Q: Which surface does this minibinder cover? Its target is an Imm8 family immunity protein from an unclassified Paenibacillus.

Target: MENVMIHPILKEAHFHEIPEGKKDFCTSVVLDVGVKQKSGSDQFYATVATANGLKEFFVGEAAIAIRGLLLVDSFDITLIKHEIQNILDRCSKTTWEETAISINRFFPWEFDEMKWK

Starting binder: SKEEYRKAKDEFKKEALKKFKEILKKNKGNDKILKKKMKEFKQYVVKEAQKKGLNSIVQHLLIIMVKEYKKL

Predicted starting complex, target first:
Amino acid sequence: MENVMIHPILKEAHFHEIPEGKKDFCTSVVLDVGVKQKSGSDQFYATVATANGLKEFFVGEAAIAIRGLLLVDSFDITLIKHEIQNILDRCSKTTWEETAISINRFFPWEFDEMKWK
Amino acid sequence: SKEEYRKAKDEFKKEALKKFKEILKKNKGNDKILKKKMKEFKQYVVKEAQKKGLNSIVQHLLIIMVKEYKKL
């Protein structure tokens, strides 16, 4: 029996803001991820930062826990989207729910804690 | 439903940011107090998100709050 795999596609990436400096930033990116040839998407949350930008995220705190981090050398929207798609390509499963759970290991899925009944 | 869950998530974000901006406004010019109140408010956001099953949006909110503080 042939298994049809769900191939997640980054349909849009919504940067909270575009940084002025390409080497010093830390921002949130909302990822609209869906299936090629189908309308609709689920939201996933990425944190995209350079090492220097990440340092500025500490505001009076000794430690921070960060989930969904994509660490980059500089701000480049095309490269960021490409690397996110590379990650999504590794998350294919036979259903959307299982695919979204796999993506959740990298980027928090908006429905991760929703009760499914 | 997914729609109801998204609505609750969106309302949580809006209310959290509204309260945070009030803290920034009330404490403008006193960075020591601001940093203390930000730490306390971040802890409040994490706790409330856990109670409501909305942990997925927390990192997104924390980043936005730091950026609002930096604009001050």

A: It covers a sheet including target S28 and Y45, a helix bearing target F57, and nearby loops, one carrying target E110, F111 and E113. The binder's first and third helices make most of the contact. All structures and effects come from computer predictions of the interface, not measurements. Each mutant is built on the best design so far, the template.

Q: What is expected of R to S at position 6 with K to Q at position 9?

A: Binding is predicted to be impaired. Both first-helix residues lose their salt bridges to target E110, and position 9 loses hydrogen bonds to target Q43 and Y45. Shorter, neutral side chains probably suit this acidic patch poorly.

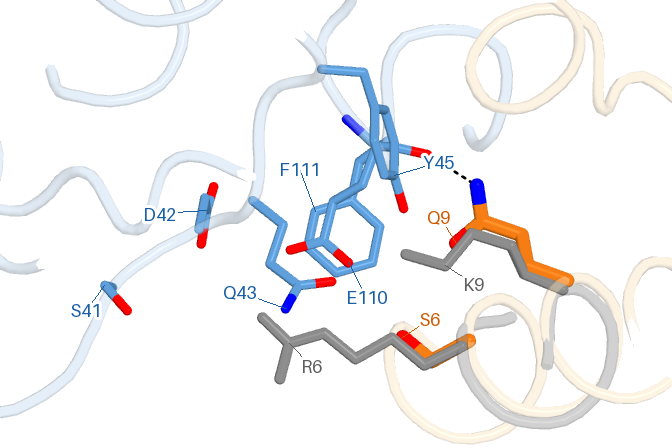
Mutations at positions 6 and 9 near target Q43, Y45 and E110, with old side chains gray, new ones orange and target residues blue. Dashes in these pictures mark polar contacts in a single prediction; the discussion ignores those that don't recur across predictions.

Q: How would you categorise K to R at position 2, S to H at 56, I to F at 57 and Q to K at 59?

A: Strongly affinity-reducing, as modelled. Binder H56 gains bonds to target E113, but K59 leaves target I66, and binder K9 loses its salt bridge. Added bulk on the third helix may disturb the fit.

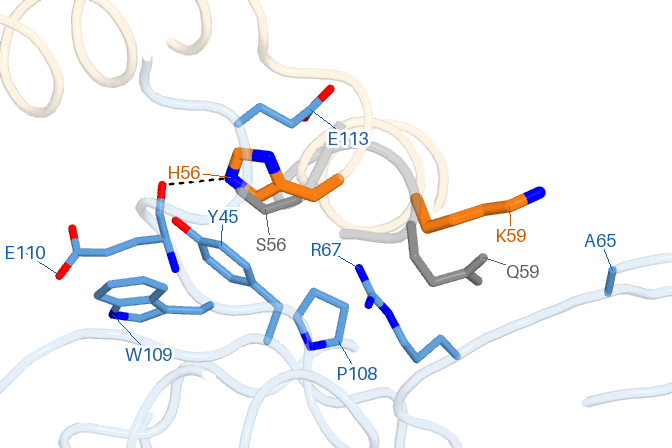
S to H at position 56 and Q to K at 59, near target Y45, R67 and E113.

Q: Does K to E at both positions 9 and 42 bind tighter or looser?

A: Looser, by prediction. Salt bridges to target E110 and E61 disappear, and binder E9 sits beside the like-charged target E110, suggesting repulsion.

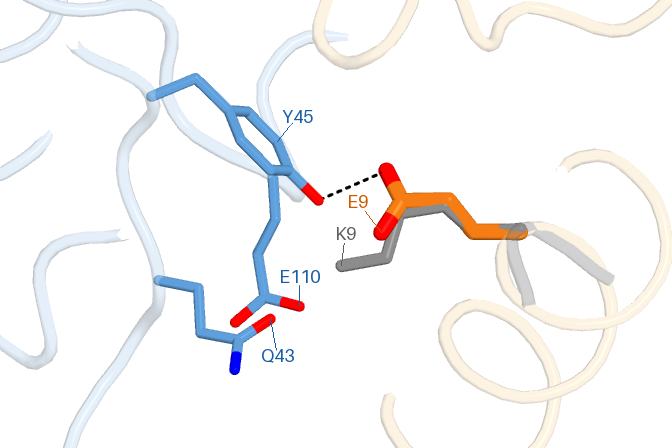
K to E at position 9, near target Q43, Y45 and E110.

Q: What about Y to F at position 5, N to M at 55, I to V at 57 and Q to N at 59?

A: Expected binding is comparable, so the template stays. Binder F5 still lies against target F111 and M114, and M55 keeps the backbone bond to target E113, perhaps explaining the tolerance.

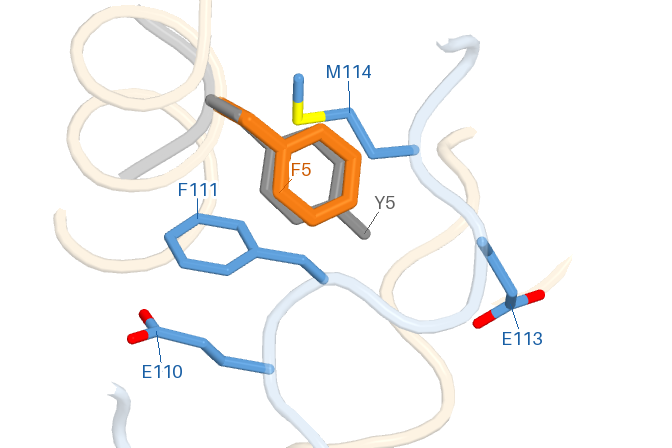
Y to F at position 5, near target F111 and M114.

Q: Which category fits K to V at position 2, K to E at 35, K to R at 42 and I to M at 63?

A: Predicted affinity-reducing. Binder R42 and M63 keep their predecessors' partners, but V2 no longer reaches target W116, and binder positions 35 and 66 leave target V59. Those peripheral losses may contribute.

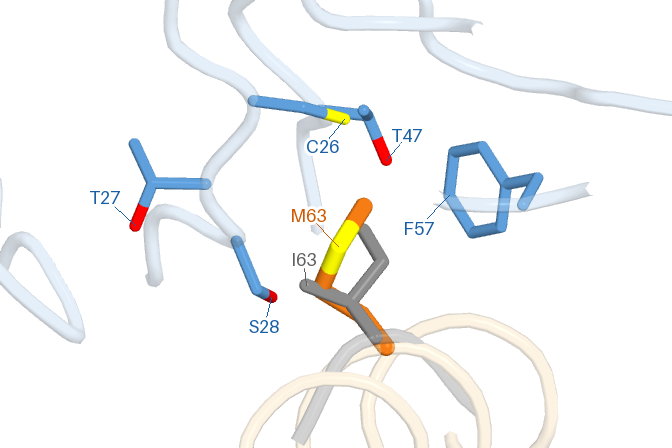
I to M at position 63, near target T27, T47 and F57.

Q: Tighter or looser with K to Y at position 2, N to Q at 55, I to L at 63 and I to V at 64?

A: Much looser, as computed. Binder L63 loses target T27 and T47, while binder positions 54 and 55 lose backbone bonds to target E113.

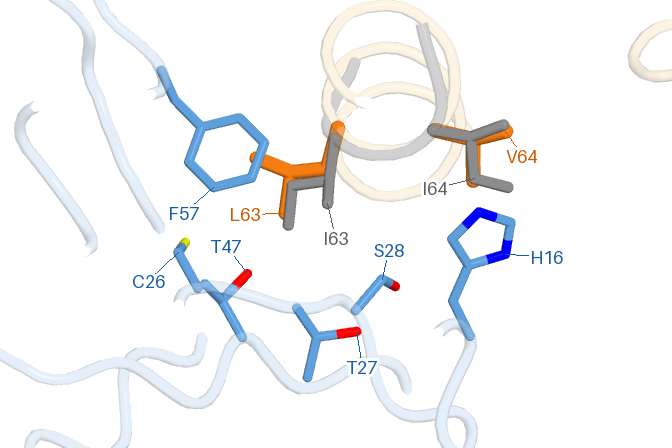
I to L at position 63 and I to V at 64, near target H16, T27 and F57.

Q: What follows from K to L at position 39 with I to L at position 63?

A: Impaired binding is expected. Binder K39 only grazes the target to begin with, whereas L63 again loses target T27. Isoleucine's branching may fit this site better than leucine's.

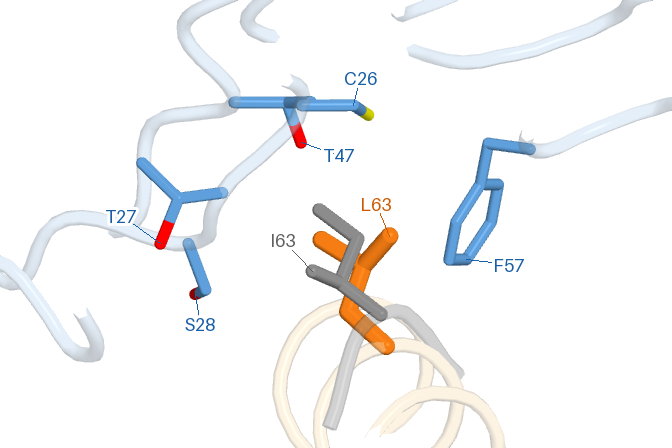
I to L at position 63, near target T27, S28 and F57.

Q: How do you classify Q to S at position 59 with K to S at position 67?

A: Predicted affinity-enhancing, and this mutant becomes the template. Binder S59 hydrogen-bonds to the backbone of target R67, and binder E68 gains a bond to target H16. These may outweigh the salt bridge to target E17 that binder position 67 gives up.

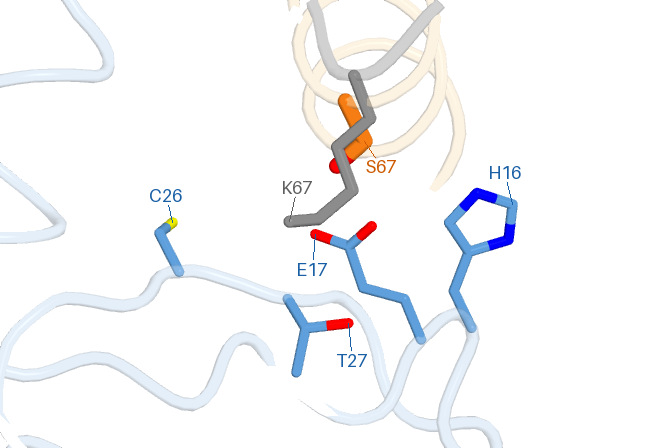
K to S at position 67, near target H16, E17 and C26.

Q: Is L to N at position 54 with K to S at position 70 tighter or looser?

A: Far looser, by prediction. Position 54 loses its backbone bond to target E113, and serine at 70 seems too short to reach the backbone of target E56. Binder K9's polar network also breaks.

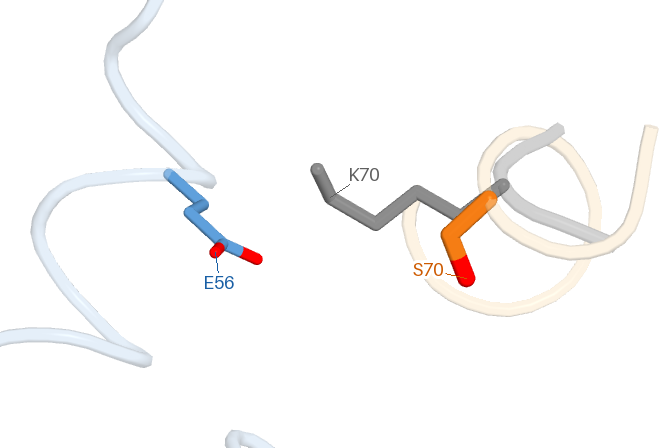
K to S at position 70, near target E56.

Q: What is expected of Y to P at position 5, S to Y at 59, H to Y at 60 and E to I at 68?

A: Predicted binding is severely impaired. The new tyrosines add packing, but hydrogen bonds to target R67 and H16 vanish. Binder P5 loses target M114, and proline may distort the first helix.

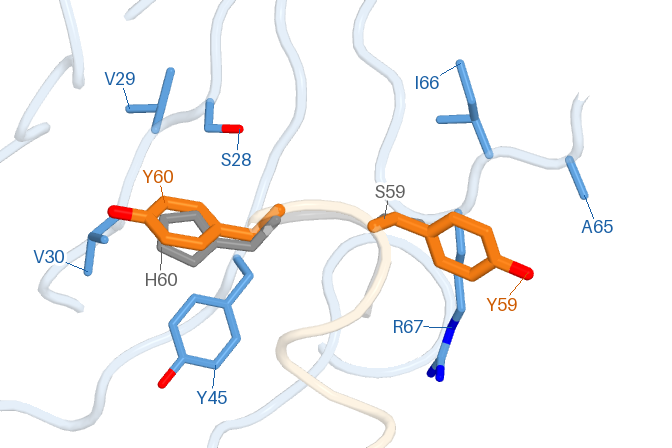
H to Y at position 60 and S to Y at 59, near target S28, Y45 and R67.

Q: How would you class Y to H at position 5, F to H at 41, S to A at 56 and L to I at 61?

A: Roughly affinity-neutral in the model, leaving the template unchanged. Binder A56 loses the hydrogen bond to the backbone of target E110, but binder H5 forms one, possibly compensating. Positions 41 and 61 have no lasting target contact.

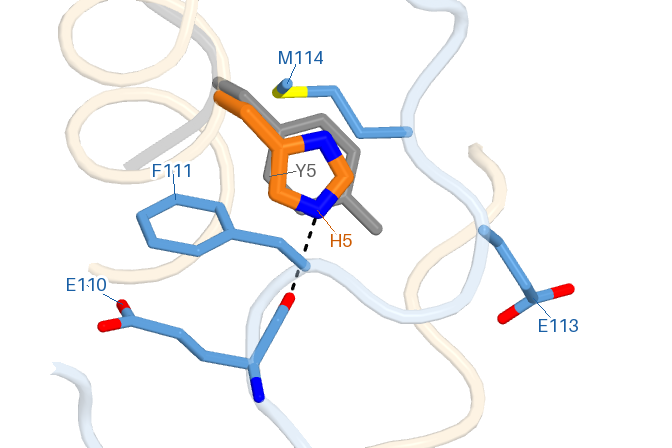
Y to H at position 5, near target E110, F111 and M114.

Q: Tighter or looser with L to M at position 54, S to A at 59, E to Q at 68 and K to R at 70?

A: Looser, as modelled. Binder R70 still holds target E56, but the other mutations give up hydrogen bonds to target E113, R67 and H16. Alanine lacks the hydroxyl serine offers at 59.

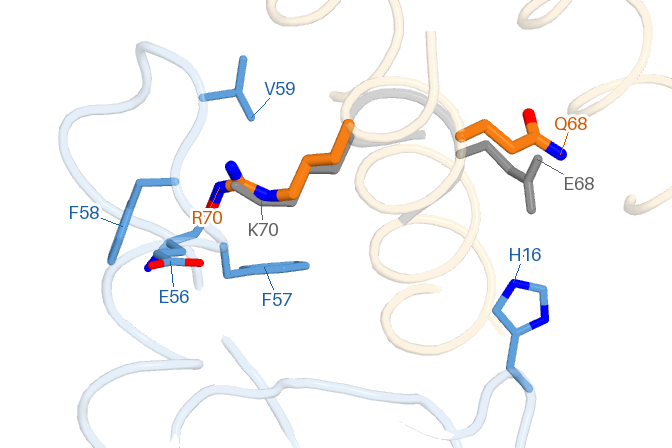
K to R at position 70 and E to Q at 68, near target E56 and H16.

Q: What about K to R at position 39, N to L at 55, I to V at 57 and S to V at 67?

A: Binding is expected to suffer, despite added packing against target E61, H16 and E17. Binder L55 cannot make asparagine's side-chain hydrogen bond to target E113, but the mutant with methionine there tolerates that loss, so the contacts leave this unexplained.

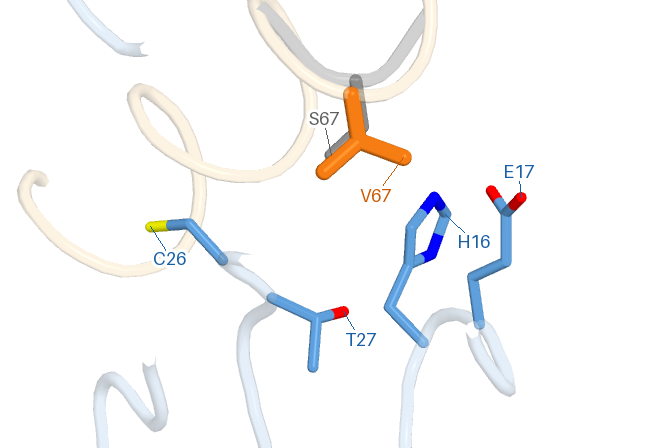
S to V at position 67, near target H16 and E17.

Q: Which category suits K to W at position 9, K to L at 52, L to F at 54 and I to A at 63?

A: Sharply affinity-reducing, by prediction. Binder W9 loses target Q43 and E110, and the small A63 retains only target F57. Both main helices probably lose an anchor.

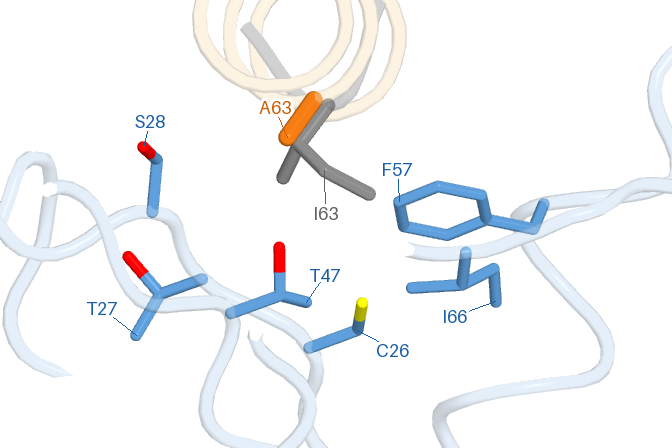
I to A at position 63, near target T27, T47 and F57.

Q: Is G to K at position 53, with I to V at 57, S to Y at 59 and H to Q at 60, tighter or looser?

A: Much looser, as computed. Binder Y59 and Q60 still touch the target but lose hydrogen bonds to target R67 and S28. Binder K53 gains contact with target E113, though replacing glycine may strain the binder's loop.

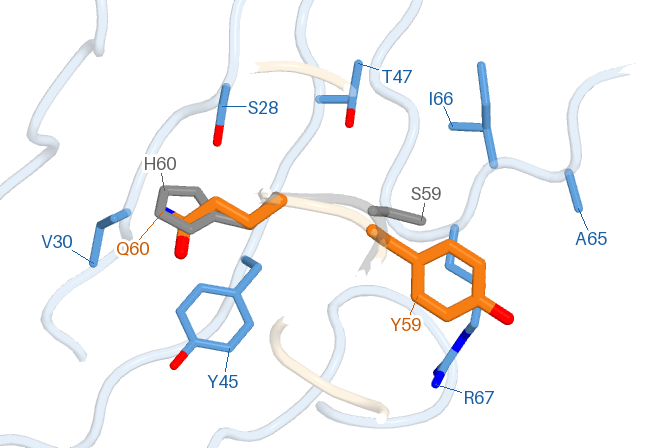
S to Y at position 59 and H to Q at 60, near target S28, Y45 and R67.

Q: What follows from Y to I at position 5, K to H at 35, M to F at 38 and K to R at 39?

A: Greatly impaired binding is predicted. Binder I5 still meets target F111 and M114, but contact with target V59 fades, and binder K9 loses its bonds to target Q43 and Y45. The damage may be indirect.

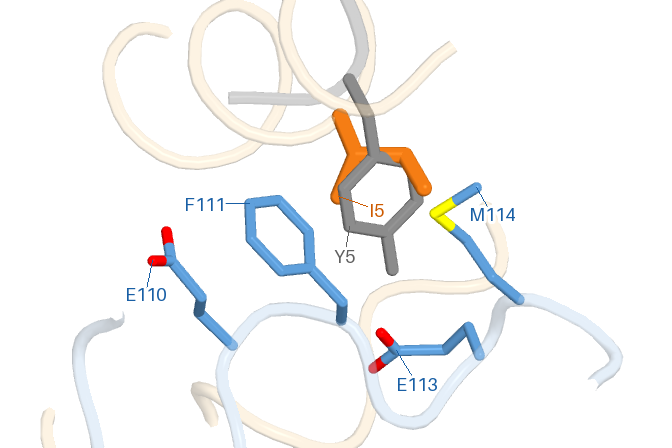
Y to I at position 5, near target F111 and M114.

Q: How do you categorise Y to W at position 5, K to E at 21, S to A at 56 and V to M at 66?

A: Predicted affinity-enhancing, so all four mutations enter the template. Binder W5 keeps target F111 and M114, adds target E113, and bonds to the backbone of target E110 as binder A56 lets go. Binder M66 stays against target F57, while E21 is off the interface. The larger ring plausibly helps, but no mutant isolates it.

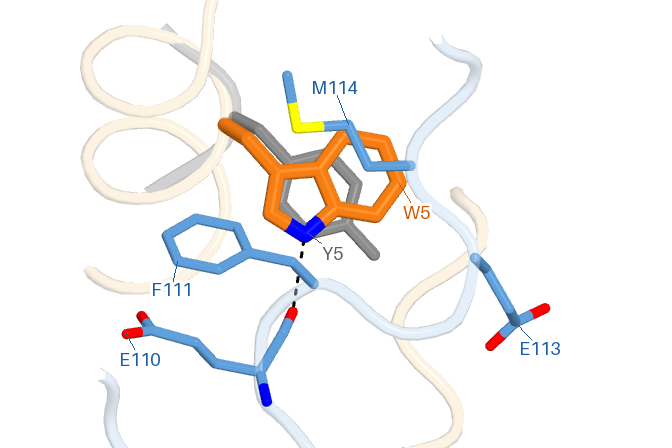
Y to W at position 5, near target E110, F111, E113 and M114.

Q: Which design is best overall?

A: That one is predicted to bind best. Relative to the start, it carries W5, E21, A56, S59, M66 and S67.

Final binder: SKEEWRKAKDEFKKEALKKFEEILKKNKGNDKILKKKMKEFKQYVVKEAQKKGLNAIVSHLLIIMMSEYKKL

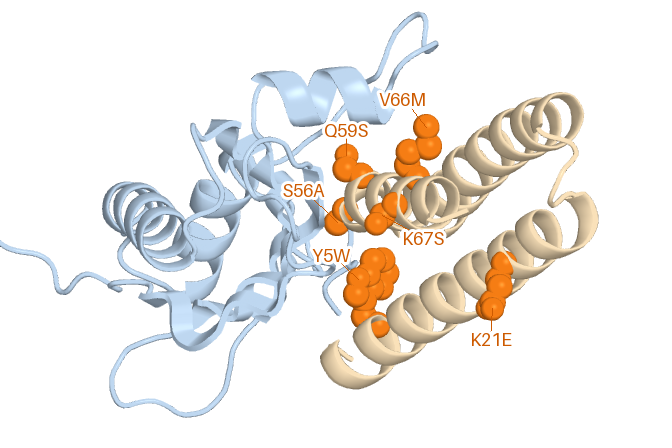
The final complex, with target pale blue, binder pale orange and side chains that differ from the start as orange spheres.

Q: What does this target want from a binder?

A: Since the mutations come in groups, each preference is an inference. On the first helix, the predictions favor positive R6 and K9 beside target E110, and an aromatic residue at 5, ideally a hydrogen-bond donor, against target F111 and M114. On the third, they favor small, polar S59 by the backbone of target R67, H60 bonding to target S28, and I63 spanning target T27, T47 and F57. Binder N55, E68 and K70 add hydrogen bonds around these.

The predictions disfavor acidic residues facing target E110 and E61, proline or isoleucine at 5, tyrosine at 59, and reshaping or shrinking the side chain at 63.